Engineer: The target is a winged helix-turn-helix domain-containing protein.

Target sequence: MAFTKLTTNQKTFLETYLRGTGKTLTAKDAKARFGIQQLPARMSEMKSAGLNVKTDVATTGATRYSITARDVNGSRAKMFIG

Starting minibinder: SDEEIAARILEVAKEIAHSVLRGRKKDDGGMTREEVRAKFRLLMRVYANDLGGTEEAERVKREFEEIVREVLAAMDELS

Predicted complex (target, then binder):
């Protein structure tokens, strides 16, 4: 079950879950586990904000997203601090 | 149910805690103490709307604080 609709906090959650943790996430899992309907759009926004978003391809063919600890400038500072 | 929501929130928190501890072994770096505290504080804020002011919300808050304490202690042992 999705926890809740994370309309204003989705990027903060994704930064918390993915940044520097080594975890990956697909759009299907983001929807199913966290109610995030548009993971690719959120990842694109986070990449444009300066986070180092990485992708690869799962065995199912789905894109897996991850985020490194350091941003594109080498900083470890949180970007979506609430 | 509130218990089911609380269990899933705690599962995610423990998942992240284990990942933080694994990350300390890599050259790309573990988190600082301040980063760990900030990460779990933000995670709790993200889920606050799901729990409201229930008894389960207070239990989750206490368990989050315990998880953070355990992660910080484990980080010290790995240093």

Analyst: All structures and outcomes here are computed predictions, with no binding measurements behind them.

Engineer: Do the replacements I16A and V46L improve complementarity with the target?

Analyst: No, predicted binding worsens. Binder Ile16, in helix 1, rests on target Tyr17, and Val46, in helix 2, on target Thr12 and Phe13. The variant has no reliable pose. Alanine may leave a gap, or leucine may crowd its neighbours. The starting design remains the current lead.

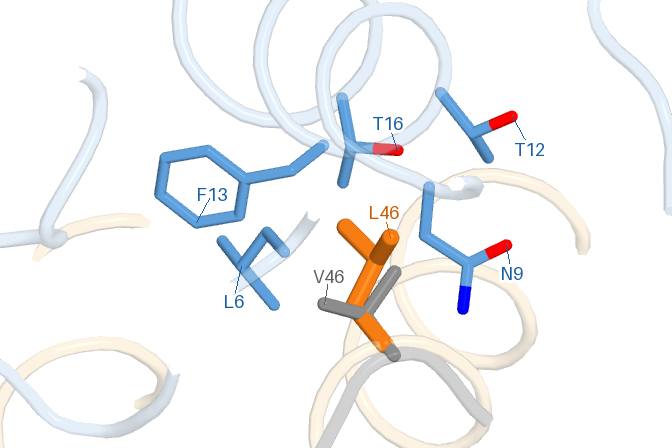
V46L overlaid on the earlier pose near target Thr12 and Phe13, with the old side chain gray, the new one orange and target residues blue. In every panel, a dashed line is a polar contact in that particular model; the text follows the consensus of the predictions, so the two can differ.

Engineer: Are E35D and K39E deleterious to binding?

Analyst: Yes, the pair is predicted to be deleterious and is dropped. In binder helix 2, Glu35 forms a salt bridge with target Arg76, while Lys39 hydrogen-bonds to the backbone of target Thr16 and Arg19. No dependable pose emerges. Aspartate has less reach, and glutamate cannot donate those bonds, so either could matter.

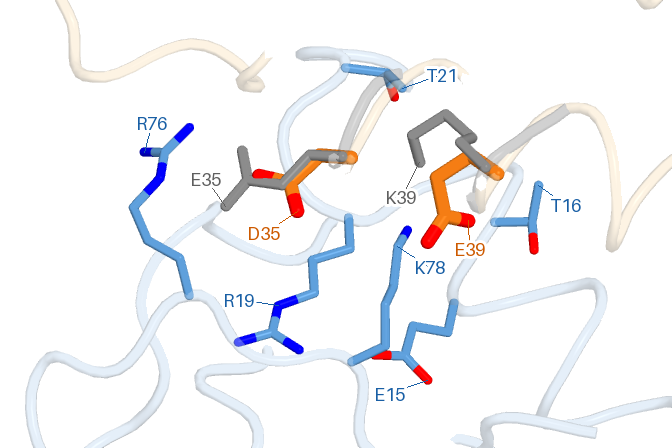
K39E and E35D overlaid on the earlier pose, near target Thr16, Arg19 and Arg76.

Engineer: Suppose E15R and K39L go in. What happens to binding?

Analyst: Predicted binding decreases, so neither stays. Binder Glu15, in helix 1, hydrogen-bonds to target Tyr17 and pairs with target Lys23 and Arg33. The variant's placement is uncertain, but arginine would face like charges, and leucine cannot make the hydrogen bonds of binder Lys39.

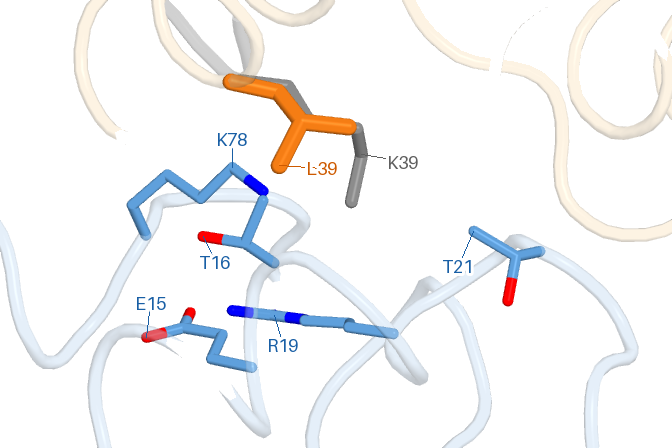
K39L overlaid on the earlier pose, near target Thr16 and Arg19.

Engineer: How would G29D and L42K change the binder's engagement?

Analyst: They strengthen predicted engagement, and this becomes the current lead. Binder loop residue Gly29 only grazes target Arg76, whereas Asp29 forms salt bridges with it and Arg70. In helix 2, Lys42 keeps leucine's contact with target Thr12, adds Phe80 and pairs with the target's Glu15. Both supply complementary charges, though their contributions can't be separated.

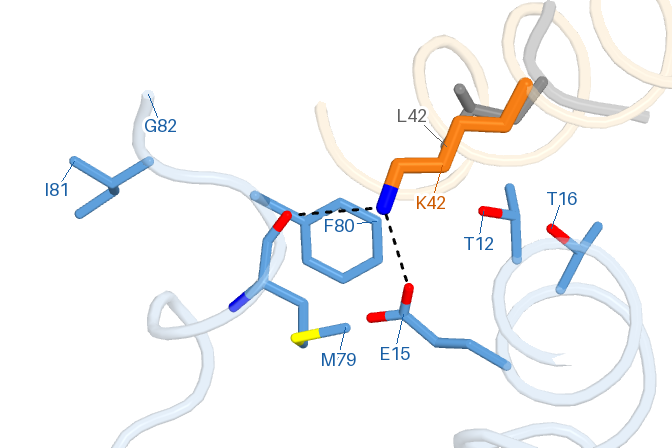
L42K beside target Thr12, Glu15 and Phe80.

Engineer: What is the net effect of R8N on the current lead?

Analyst: Essentially none is predicted, so Arg8 stays. This helix 1 residue lies against target Phe3, and asparagine keeps that contact while adding Ala2. The site apparently doesn't need a positive charge.

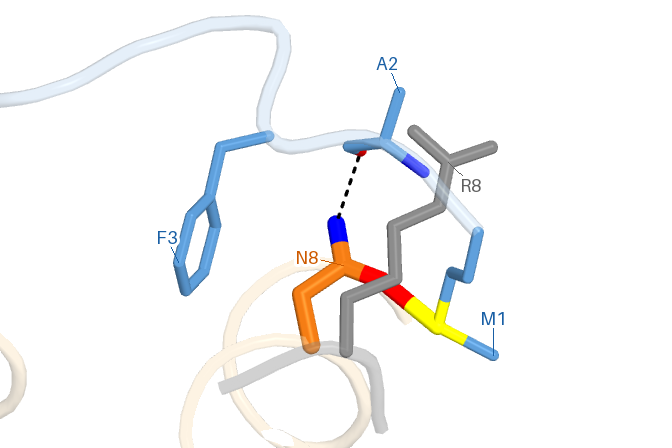
R8N beside target Met1, Ala2 and Phe3.

Engineer: Does V12Y improve complementarity?

Analyst: No, predicted binding worsens sharply, and it is discarded. Binder Val12, in helix 1, nestles against target aromatics, Tyr17 and Phe34 in the starting model. With tyrosine the complex can't be placed confidently, probably because the ring is too large for that space.

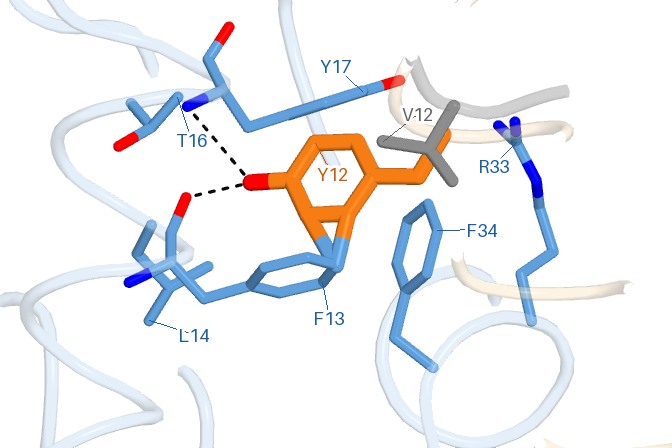
V12Y among target Phe13, Tyr17 and Phe34.

Engineer: Is K39E deleterious by itself?

Analyst: Yes, severely so in the prediction, and Lys39 stays. This binder lysine donates hydrogen bonds to the backbone of target Glu15, Thr16 and Arg19. Glutamate yields no trustworthy pose. Backbone carbonyl oxygens likely welcome a positive amine and repel a carboxylate.

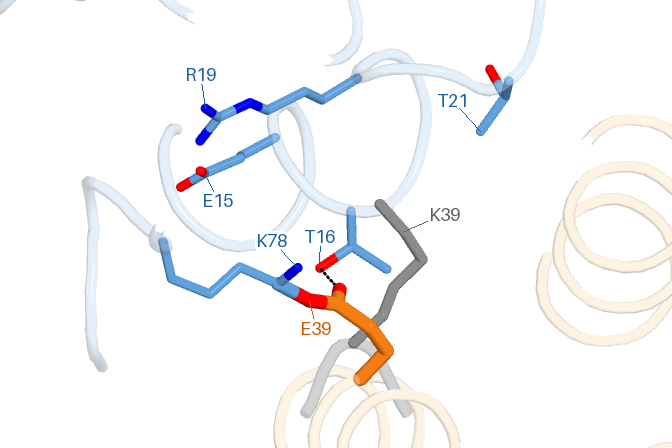
K39E near target Glu15, Thr16 and Arg19.

Engineer: Say D28Y and E35F are introduced. What happens to binding?

Analyst: Predicted binding falls steeply, so both are rejected. Binder Asp28, in the loop, only brushes target Gly20, Thr68 and Ala69, while Glu35 pairs with target Arg76. No convincing pose remains. Phenylalanine cannot keep that salt bridge, although the bulky tyrosine could also contribute.

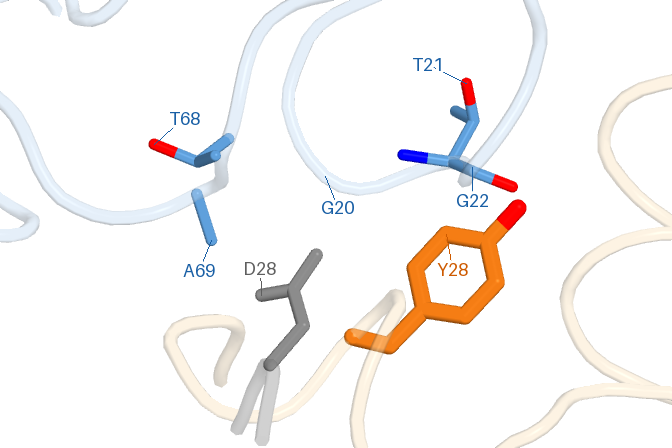
D28Y overlaid on the earlier pose, near target Gly20, Thr68 and Ala69.

Engineer: How would M31L change engagement?

Analyst: It strengthens modelled engagement and joins the current lead. Both side chains sit in the binder's loop against target Gly20, so the contacts don't explain the gain. Perhaps the less flexible leucine settles better on the backbone that glycine exposes.

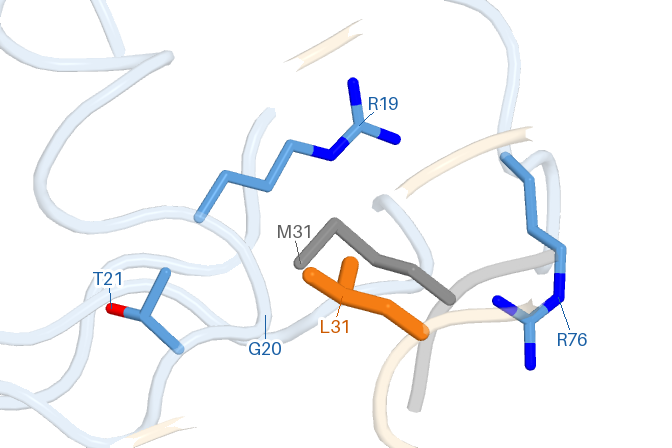
M31L beside target Arg19, Gly20 and Thr21.

Engineer: What is the net effect of S19E with R24L?

Analyst: A large predicted loss, leaving the current lead unchanged. In binder helix 1, Ser19 touches target Thr21 and Lys23, while Glu19 keeps only Lys23. Position 24 has no stable target contact either way. Other contacts vanish, including binder Glu15's packing against target Lys23, so the larger Glu19 may disturb a tight spot, but this round doesn't isolate it.

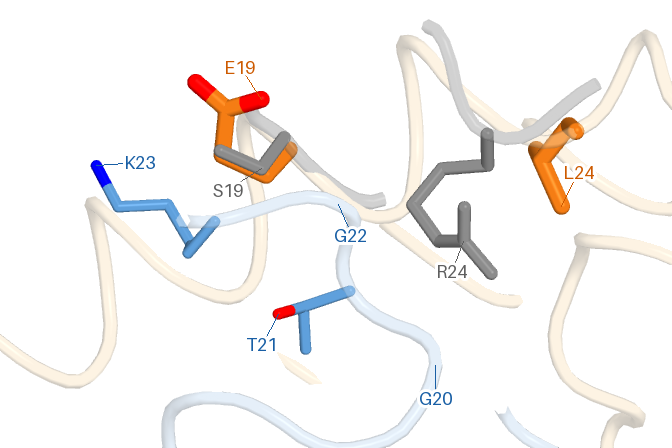
S19E and R24L, with target Thr21 and Lys23.

Engineer: Do I5Q and G23Q improve complementarity?

Analyst: Yes, predicted binding improves, and both enter the current lead. In binder helix 1, Gln23 reaches target Thr21, where glycine had no lasting contact. Gln5 gives up isoleucine's faint touch on target Phe3, and binder Arg8 and Asp28 lose some contacts. The new packing may outweigh that, or glutamine may stabilize the helix better than glycine.

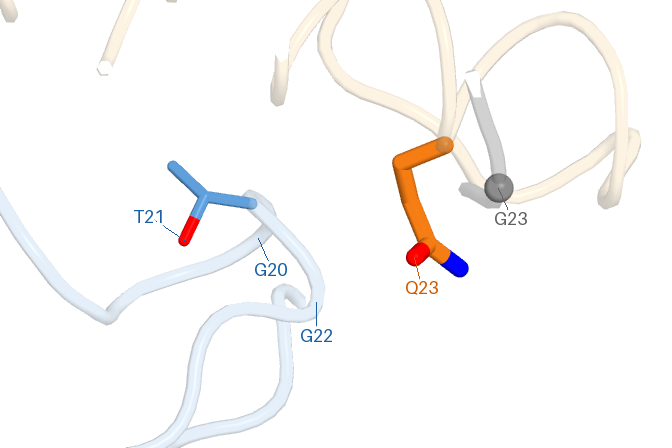
G23Q beside target Gly20, Thr21 and Gly22.

Engineer: Are L31M and K39E together deleterious?

Analyst: Yes, the predicted damage is large, and neither is kept. Binder Met31 only skims target Gly20, where leucine packs. Binder Glu39 hydrogen-bonds to target Thr16 but loses lysine's backbone bonds and sits near the like-charged target Glu15. Given its earlier effect alone, K39E could account for much of this.

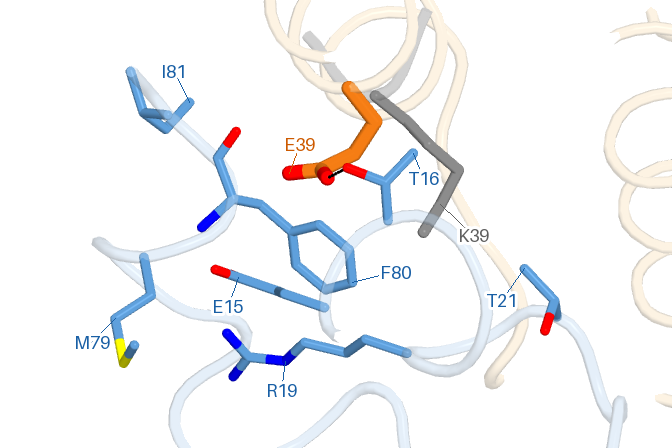
K39E near target Glu15, Thr16 and Arg19.

Engineer: If E35S and K39W go in, what happens to binding?

Analyst: Predicted binding drops heavily, and the current lead stands. There is no reliable pose to inspect. Serine cannot form the salt bridge with target Arg76, and tryptophan puts a bulky ring where the binder's amine meets the target backbone. Either might be responsible.

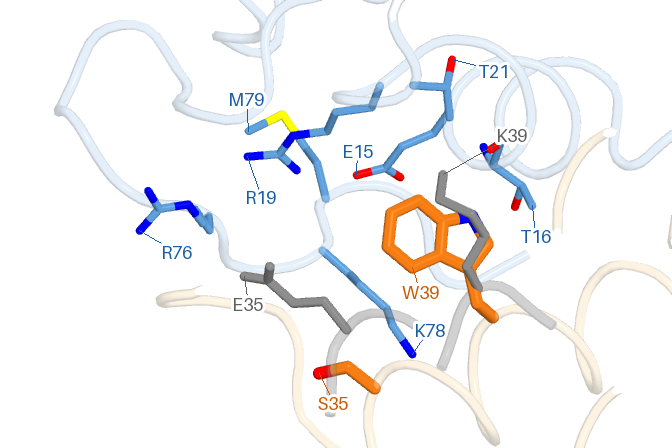
K39W and E35S near target Thr16, Arg19 and Arg76.

Engineer: How would I16S and D50E change engagement?

Analyst: They greatly weaken predicted engagement and are set aside. Binder Ile16 covers target Tyr17, while Asp50, in helix 2, now only grazes target Lys5. The variant's pose is unresolved. Losing hydrophobic cover is a plausible cause, as with I16A, but neither replacement at position 16 appears alone.

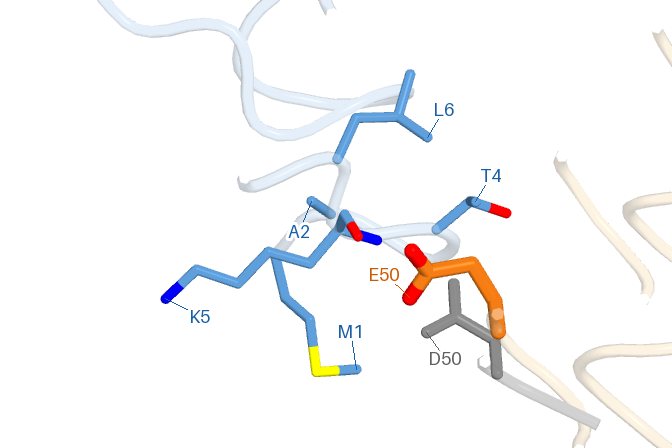
D50E near target Thr4, Lys5 and Leu6.

Engineer: What is the net effect of S19G with D50N?

Analyst: A predicted net gain, making this the current lead. Binder Asn50 packs against target Leu6 and hydrogen-bonds to Thr7 and Thr8, including their backbone. Unlike aspartate, its amide can both donate and accept, which probably suits this loop. Binder Gly19 only brushes target Thr21 and Lys23, where serine packed. Asn50 offers the clearer explanation, though glycine may help too.

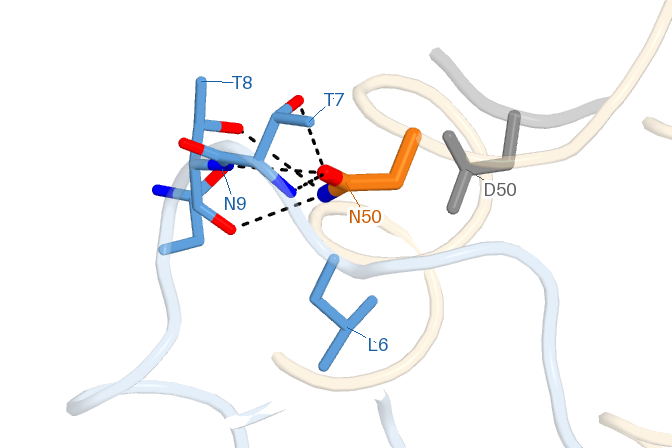
D50N beside target Leu6, Thr7 and Thr8, with the old binder overlaid on the new pose.

Engineer: Does K39E improve complementarity in this background?

Analyst: No, predicted binding is much worse, so lysine stays. Binder Glu39 contacts target Thr16 and Met79, but again forfeits the backbone bonds and approaches target Glu15. The gains elsewhere apparently can't compensate.

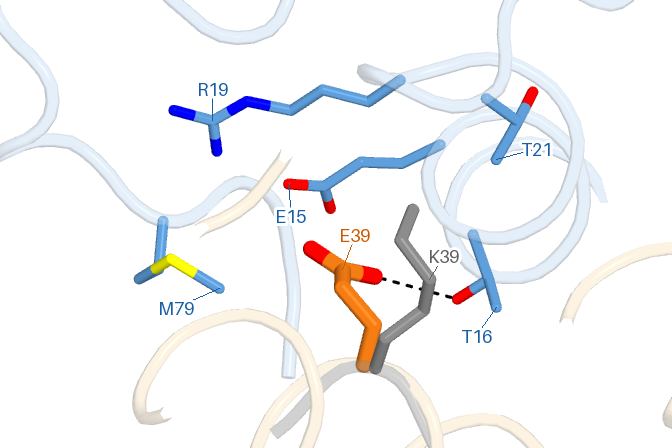
K39E near target Glu15, Thr16 and Met79.

Engineer: Is L43I deleterious?

Analyst: Yes, it is predicted to be deleterious, and Leu43 remains. Both side chains pack from helix 2 onto target Phe13 and Thr16, yet binder Leu31 loses target Ala69 and binder Thr32 loses target Arg76. Isoleucine branches closer to the backbone, which may shift how the binder sits.

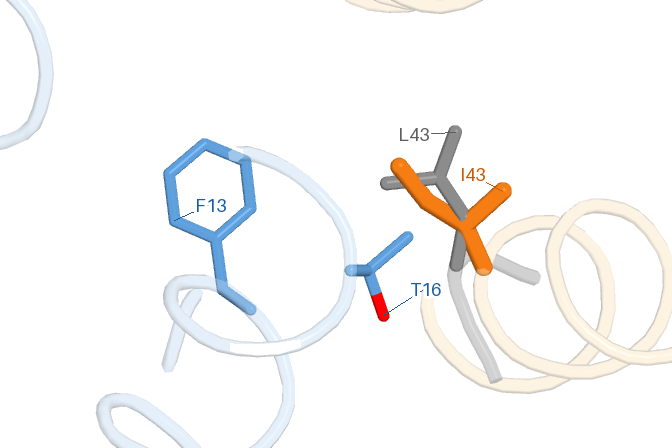
L43I against target Phe13 and Thr16.

Engineer: Suppose Q5K and A38V are added. What happens to binding?

Analyst: Predicted binding stays about level, so the current lead holds. Binder Gln5 by now hydrogen-bonds to target Thr4, which lysine doesn't. Position 38, in helix 2, makes no persistent target contact either way. Binder Tyr47 gains target Phe13 while binder Arg8 and Ile9 lose contacts at the target's N-terminus, so small changes may cancel.

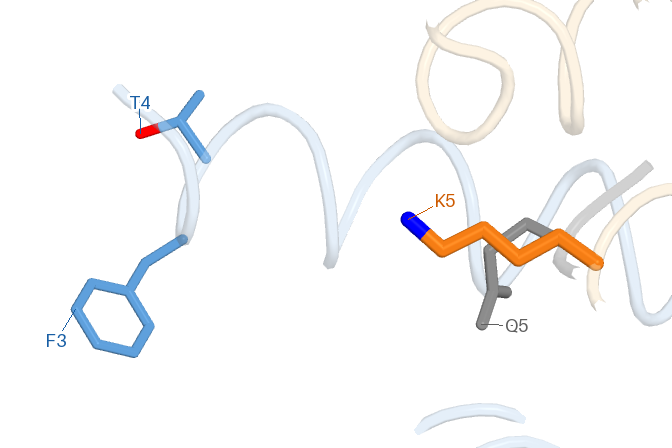
Q5K near target Phe3 and Thr4.

Engineer: How would E15D and L43K change engagement?

Analyst: They weaken predicted engagement drastically and aren't kept. No credible pose is found. The shorter aspartate may fall short of binder Glu15's partners, target Tyr17, Lys23 and Arg33, while lysine would put a charge where binder Leu43 meets target Phe13.

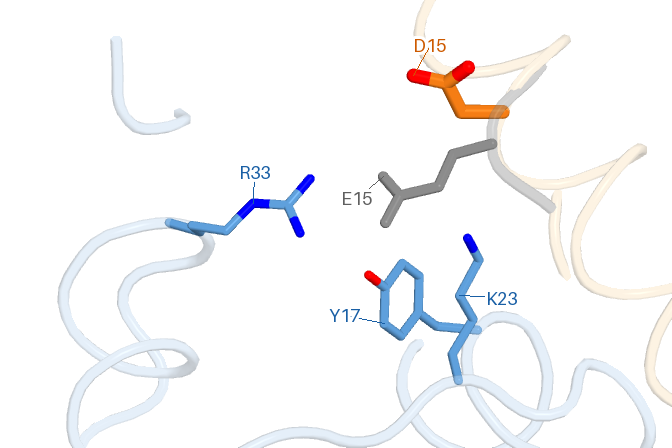
E15D overlaid on the earlier pose, near target Tyr17, Lys23 and Arg33.

Engineer: Which design is best overall?

Analyst: The one carrying I5Q, S19G, G23Q, G29D, M31L, L42K and D50N. It is predicted to bind far better than the start, with a confidently modelled interface.

Final sequence: SDEEQAARILEVAKEIAHGVLRQRKKDDDGLTREEVRAKFRKLMRVYANNLGGTEEAERVKREFEEIVREVLAAMDELS

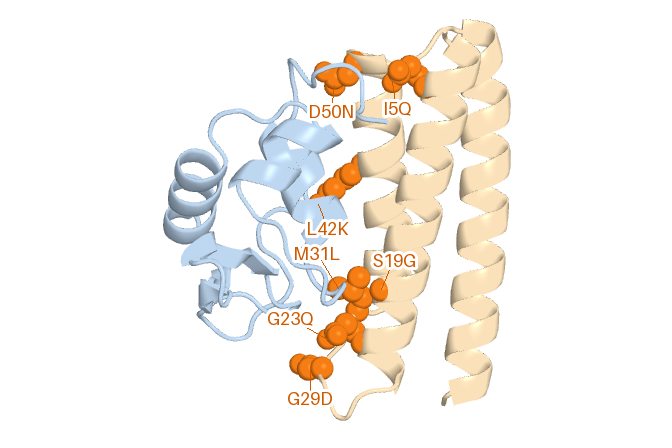
The final complex, with the target pale blue, the binder pale orange and side chains that differ from the start as orange spheres.

Engineer: What does this target want from a binder?

Analyst: The predictions favor a snug hydrophobic centre, with binder Val12, Ile16, Leu43 and Val46 covering target Phe3, Thr12, Phe13, Thr16 and Tyr17, and binder Leu31 resting on target Gly20.

Around it they favor matched polar groups. Binder Lys39, donating to the target backbone, has the strongest support. Binder Glu15 meets target Lys23 and Arg33, binder Asp29 and Glu35 meet target Arg76, and binder Lys42 meets target Glu15. The binder's amides Gln23 and Asn50 reach target Thr21 and the Thr7–Thr8 loop. Apart from Lys39, these preferences rest on paired replacements and are less certain.

The predictions most clearly disfavor an acid at binder position 39, a bulky ring at 12 and isoleucine at 43. More tentatively, they argue against shrinking Ile16 or shortening or removing the acids at 15 and 35. Binder positions 5, 8 and 38 appear more forgiving.